# Side-chain substitutions in a minibinder against a MarR family regulator

The target, a DNA-binding MarR family transcriptional regulator from Kutzneria: MLSQQAPEPRLSYLVGRLDRALRLLIEDAVRPHGLTVPQYTTLSVLQRQTGLSNAQLARRAMTTPQSMSEVIAALTKAGLIRREADPAHGRIMRTELTPAGEAVLEKCEPLINEIEARMLTELSAGDRDRLPVLLRSCVRMLSSGSEN

The starting design, a 74-residue minibinder: METLEEEIRQAENTLRRMIRMFARALRELAEAERLDPSSPENRRRREEARAAVRFRGRRARFAYRVLAWLRRQQ

Computed backbone of the complex, before any changes:
Amino acid sequence: MLSQQAPEPRLSYLVGRLDRALRLLIEDAVRPHGLTVPQYTTLSVLQRQTGLSNAQLARRAMTTPQSMSEVIAALTKAGLIRREADPAHGRIMRTELTPAGEAVLEKCEPLINEIEARMLTELSAGDRDRLPVLLRSCVRMLSSGSEN
Amino acid sequence: METLEEEIRQAENTLRRMIRMFARALRELAEAERLDPSSPENRRRREEARAAVRFRGRRARFAYRVLAWLRRQQ
């Protein structure tokens, strides 16, 4: 029986190795600021977008709804996020970043930038520009069947 | 992962919300600035209102930059 497997490693394996390496470095970078990786990721998502349900936020932060509830409780207790009434729809409560949450993200930003710069060291400028687009396309294709 | 068009719509909504919150912060600052400045409580209230305006301004500017970046991807 002959398999026609390619000799290069599987893309799924390479993605897993990259994910693990990033998570370990990010964890070390954010821990001195009192954050776990899911907490940091949640703040980063809320910096970019408001109005997300807990389920939407869990998906964006790559965790379960139960884990997201725990993350939200911890971030709220730390004063990094809060629930605020929507100015146009006064009975709608939305999770928002606080000034303290913004400040902790700013402290993390140069460390995260350094990690990403290190990751991209051997890539050309063109490859660096294309990488986010390619990754987003791959994630979208794997997610479309389950999220739609 | 949402389509680019869906991301743009959500960024537009985020920007709109941040602008509304910024406008509210400006109104609250105007109200706080009418209070008697000799009162320590009123001075503290004014300082908090000014900080809120600065925070909401930064949030709105960042939301604008996110939207601009997304539109360049079209």

The binder approached with two helices. Helix 1 ran past the target's Q49–T50 and D86–A88 loops and strand residue R94. Helix 2 faced the target's L46–R48, E84 and T98–E102, while the binder's N-terminal end lay near target R60, R136 and V139. All structures and rankings here came from computation, and no affinity was measured.

## Helix 2 and the start of helix 1

The first variant combined R58→Y with R59→T, and predicted binding was far weaker. In the starting design, binder R58 formed a salt bridge with target E102, while R59 lay against Q47 and hydrogen-bonded to the backbone of L46 and Q47. Tyrosine has no positive charge and threonine has little reach, so either could have contributed. The variant could not be placed reliably, and the starting design remained the current lead.

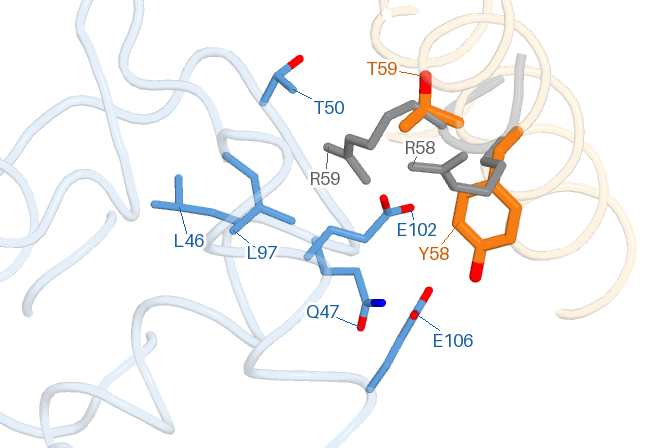
R58→Y and R59→T overlaid on the earlier design's pose near target L46, Q47 and E102, with old side chains gray, new ones orange and target residues blue. Throughout, dashed lines are the polar contacts of just the one model drawn; the description keeps to bonds found in a majority of the models.

With T14→R in helix 1, the modelled interface deteriorated. The binder's threonine had rested against target Q49 and hydrogen-bonded to the backbone of T50. A long arginine may not suit such a close approach, although no dependable pose emerged to show this.

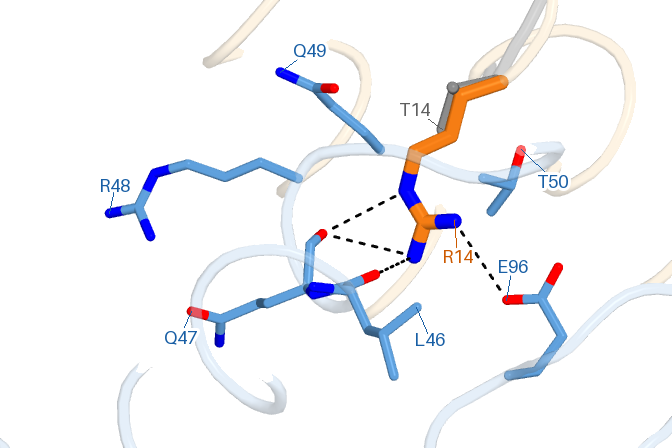
T14→R beside target Q49 and T50.

The pair E7→D and R58→E was inferior by the score. Binder E7 had formed a salt bridge with target R136, and R58 with E102. Aspartate shortened the first partner, and glutamate set one negative charge opposite another. With the binding mode uncertain, their effects could not be separated.

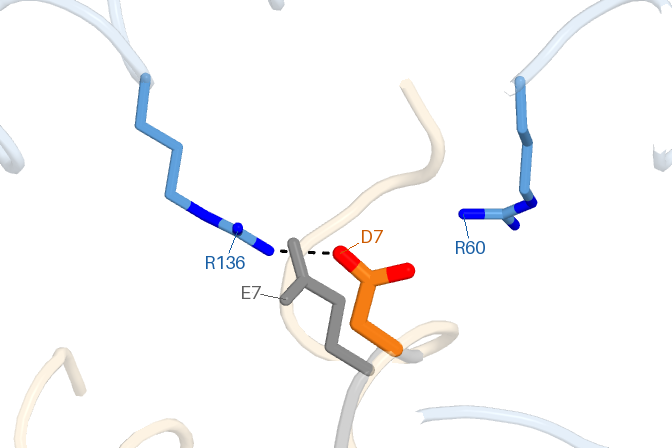
E7→D with target R60 and R136.

A variant carrying E2→Q and R59→K was predicted to bind much more weakly. Glutamine removed the charge that binder E2 had paired with target R60. Lysine kept the charge at position 59 but lacked the guanidinium group, which can donate hydrogen bonds to several backbone carbonyls at once. Again the placement was unreliable.

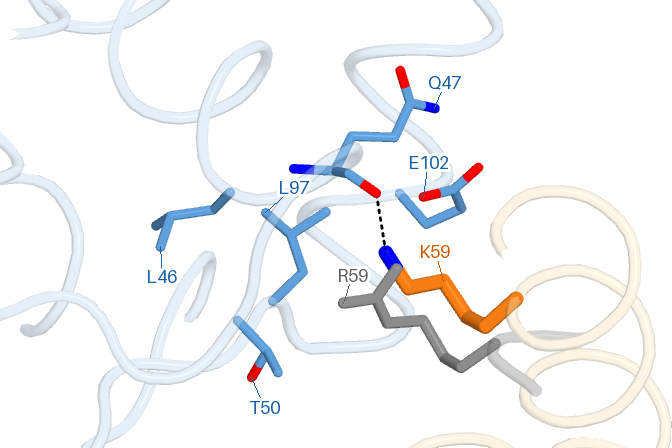
R59→K near target L46, Q47 and E102.

F55→W in helix 2 reduced predicted binding. The binder's phenylalanine had lain across target T98, P99 and E102. Perhaps the larger indole fitted this surface poorly, but the variant's position was too uncertain to tell.

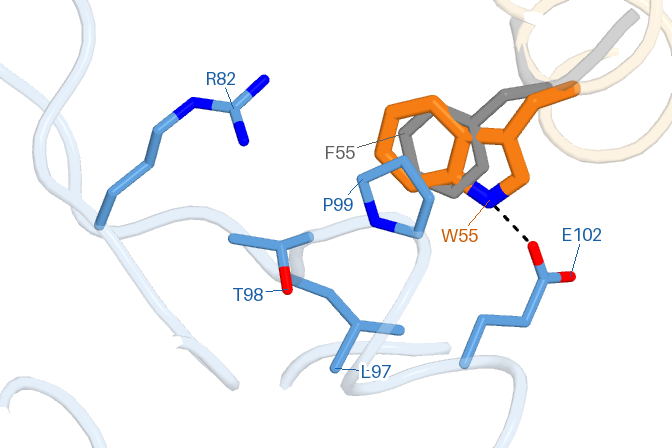
F55→W with target T98, P99 and E102.

After R59→M alone, the modelled interface deteriorated sharply, and no convincing pose remained. Methionine is long and flexible but cannot donate the hydrogen bonds that arginine made to the target's L46 and Q47 backbone. This suggested that the polar tip of R59 mattered, beyond its aliphatic stem.

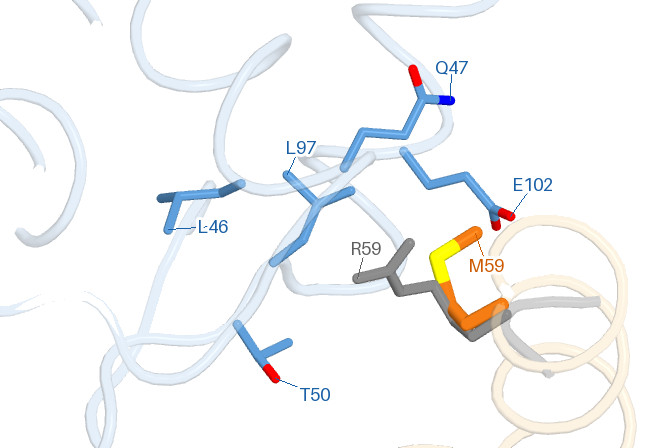
R59→M overlaid on the earlier design's pose near target L46 and Q47.

E2→P together with Q10→N was superior by the score, and this variant became the current lead. At binder position 2, the salt bridge to target R60 gave way to a glancing contact with R136. At position 10, asparagine stayed against target Q49 but lost glutamine's hydrogen bonds to Q49 and R60. These losses did not explain the gain, and neither substitution could be credited alone.

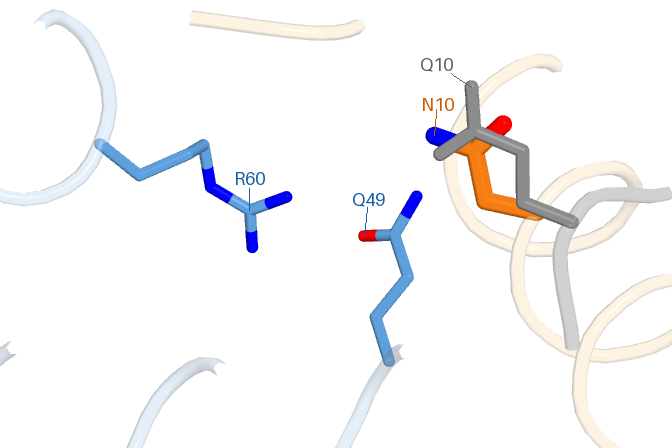
Q10→N beside target Q49 and R60.

## The P87 loop and the Q47 patch

R20→L strengthened predicted binding and was carried forward. In the current lead, binder R20 had touched target A88 but no longer made its original salt bridge to D86. Leucine settled against P87 instead, and neighbouring binder R17 also gained contact with P87 while ceasing to lean on T50. A compact hydrophobic side chain probably suited the proline ring better than an unpaired charge did.

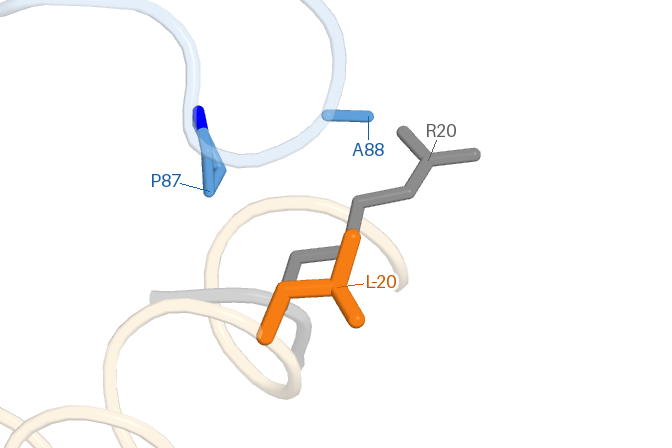
R20→L with target P87 and A88.

The F62→W variant in helix 2 was predicted to bind more weakly. Tryptophan kept phenylalanine's contacts with target Q47 and R48 and even added a hydrogen bond to the Q47 backbone. Over on helix 1, however, binder R17 lost a hydrogen bond to target T50. The larger ring may have shifted the binder enough to outweigh the local gain.

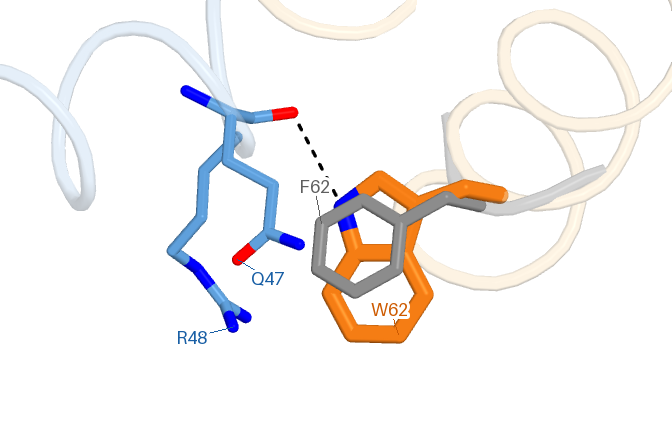
F62→W against target Q47 and R48.

Predicted binding fell steeply with R59→H. The binder's arginine had reached the target's L46 and Q47 backbone and touched Q47 and L97. Histidine is shorter and mostly neutral, so it probably could not reproduce those hydrogen bonds. No trustworthy pose was obtained.

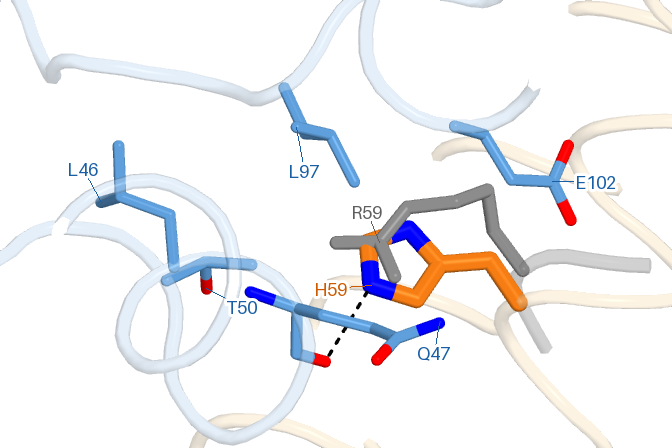
R59→H near target L46, Q47 and L97.

With R17→Y the modelled interface improved, giving a new current lead. Binder R17 had formed a hydrogen bond with target T50 and a salt bridge with D86, and had touched P87, but it also lay against the like-charged R94. Tyrosine contacted T50, D86, P87, R94 and E96, and hydrogen-bonded to E96. Removing the repulsion while filling this patch with a ring plausibly outweighed the lost polar contacts. Nearby, binder R56 switched its salt bridge from target E84 to E96, and binder R24 took up E84.

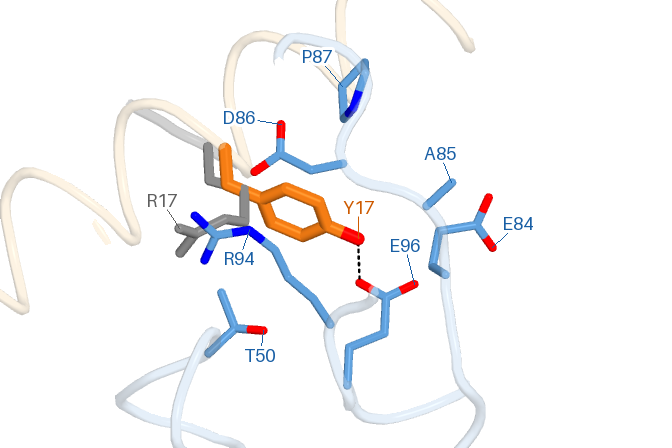
R17→Y among target T50, D86, P87, R94 and E96.

Combining N10→S and F62→Q left predicted binding essentially unchanged, and the pair was not kept. Binder N10 had by then only brushed target Q49 and R60, whereas serine hydrogen-bonded to Q49. Glutamine at position 62 gave up most of phenylalanine's contact with Q47 and R48, although binder V66 now met R48. Gains and losses may have cancelled.

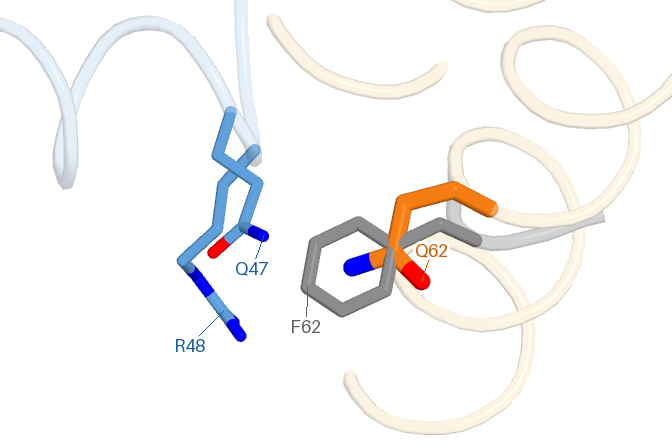
F62→Q beside target Q47 and R48.

## The N-terminal end and the E102 patch

T3→R made no appreciable difference to the score and was set aside. Neither side chain at this binder loop position held a lasting contact with the target, consistent with a site outside the interface. Binder P2 gained a contact with target R60 without evident benefit.

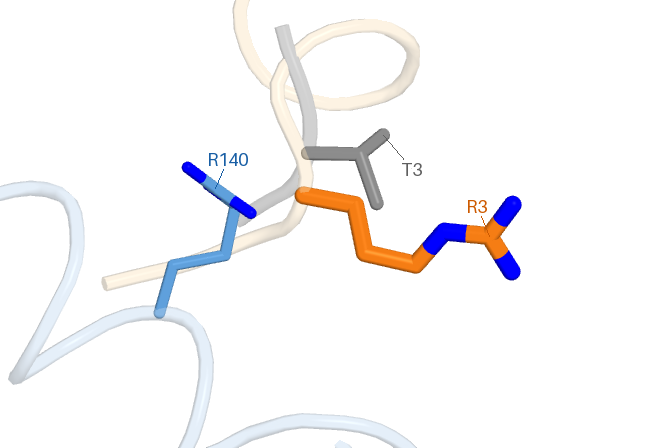
T3→R with target R140.

R59→K, now on its own, was inferior by the score. Lysine abandoned arginine's contact with target Q47, including the backbone hydrogen bond, and formed a salt bridge with E102. Binder R58 meanwhile lost its own bridge to E102. Positive charge alone therefore seemed insufficient at position 59: the lysine apparently took its neighbour's partner and left its own job undone.

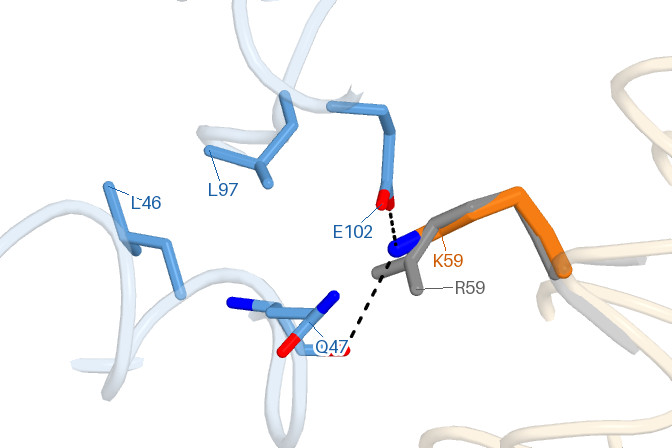
R59→K with target Q47 and E102.

Predicted binding was weaker with R58→Q. The binder's salt bridge to target E102 disappeared, and glutamine merely grazed E106. A neutral amide was presumably a poor replacement for a cation facing these acidic residues.

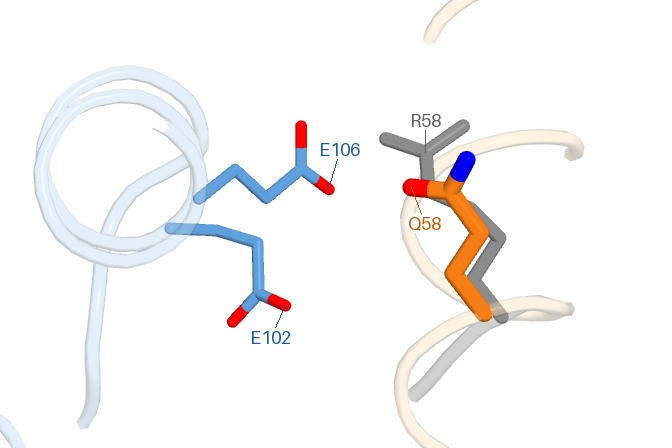
R58→Q near target E102 and E106.

R58→A likewise reduced predicted binding. Alanine made no persistent contact with the target, so the E102 salt bridge was lost, and binder F55 also lost touch with E102. Together with the glutamine result, this pointed to a need for positive charge and reach at position 58.

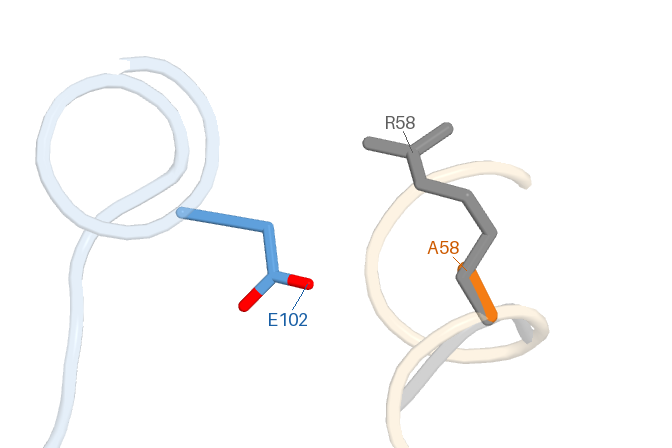
R58→A with target E102.

For E6→R in helix 1, the score stayed about level, and the substitution was not retained. The binder's glutamate had hydrogen-bonded to target N148, whereas arginine formed a salt bridge with E147. The target's C-terminal tail apparently offered a comparable partner for either charge.

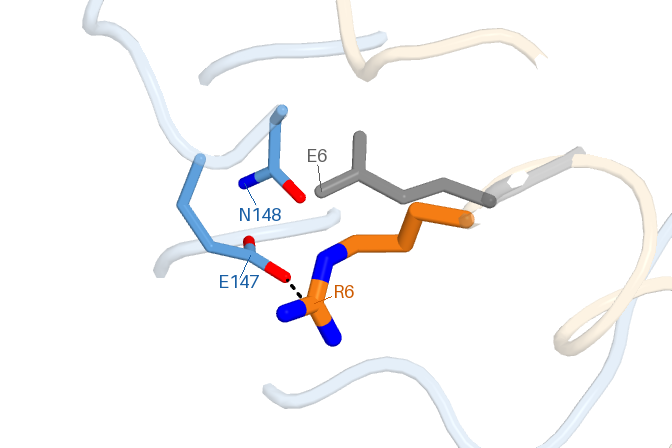
E6→R beside target E147 and N148.

## The interface as a whole

The best design carried E2→P, Q10→N, R17→Y and R20→L. It had a confidently modelled interface and was predicted to bind far more tightly than the starting design.

Its sequence: MPTLEEEIRNAENTLRYMILMFARALRELAEAERLDPSSPENRRRREEARAAVRFRGRRARFAYRVLAWLRRQQ

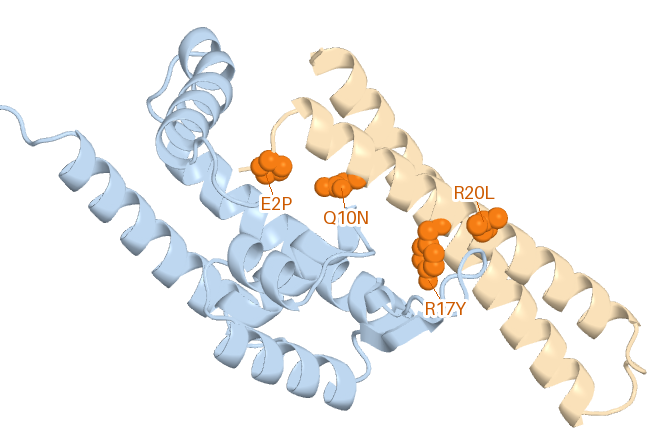
The whole final complex, with the target pale blue, the binder pale orange and side chains that differ from the start as orange spheres.

On helix 1, the predictions favored a tyrosine at binder position 17, lying among target T50, P87 and R94 and hydrogen-bonding to E96, and a leucine at 20 against P87. Both outperformed arginine. The small T14, close to the target's T50 backbone, was also preferred to arginine. Binder M21 against target P87, and the salt bridges from binder E7, R24 and R56 to target R136, E84 and E96 respectively, supported the model but were never tested individually.

On helix 2, the predictions favored arginine at binder position 59 to hydrogen-bond to the target's Q47 backbone, and arginine at 58 to pair with E102. Every variant that replaced either one scored lower, even with lysine at 59. Phenylalanine was preferred to tryptophan at both 55, over target T98–E102, and 62, against Q47 and R48, although glutamine at 62 was tolerated alongside N10→S. Binder positions 3 and 6 accepted arginine without benefit, and P2 and N10 were favored only as a pair. The changes to avoid, by these predictions, were losing either of those helix 2 arginines, enlarging side chains already fitted against the target, and placing a positive charge beside target R94.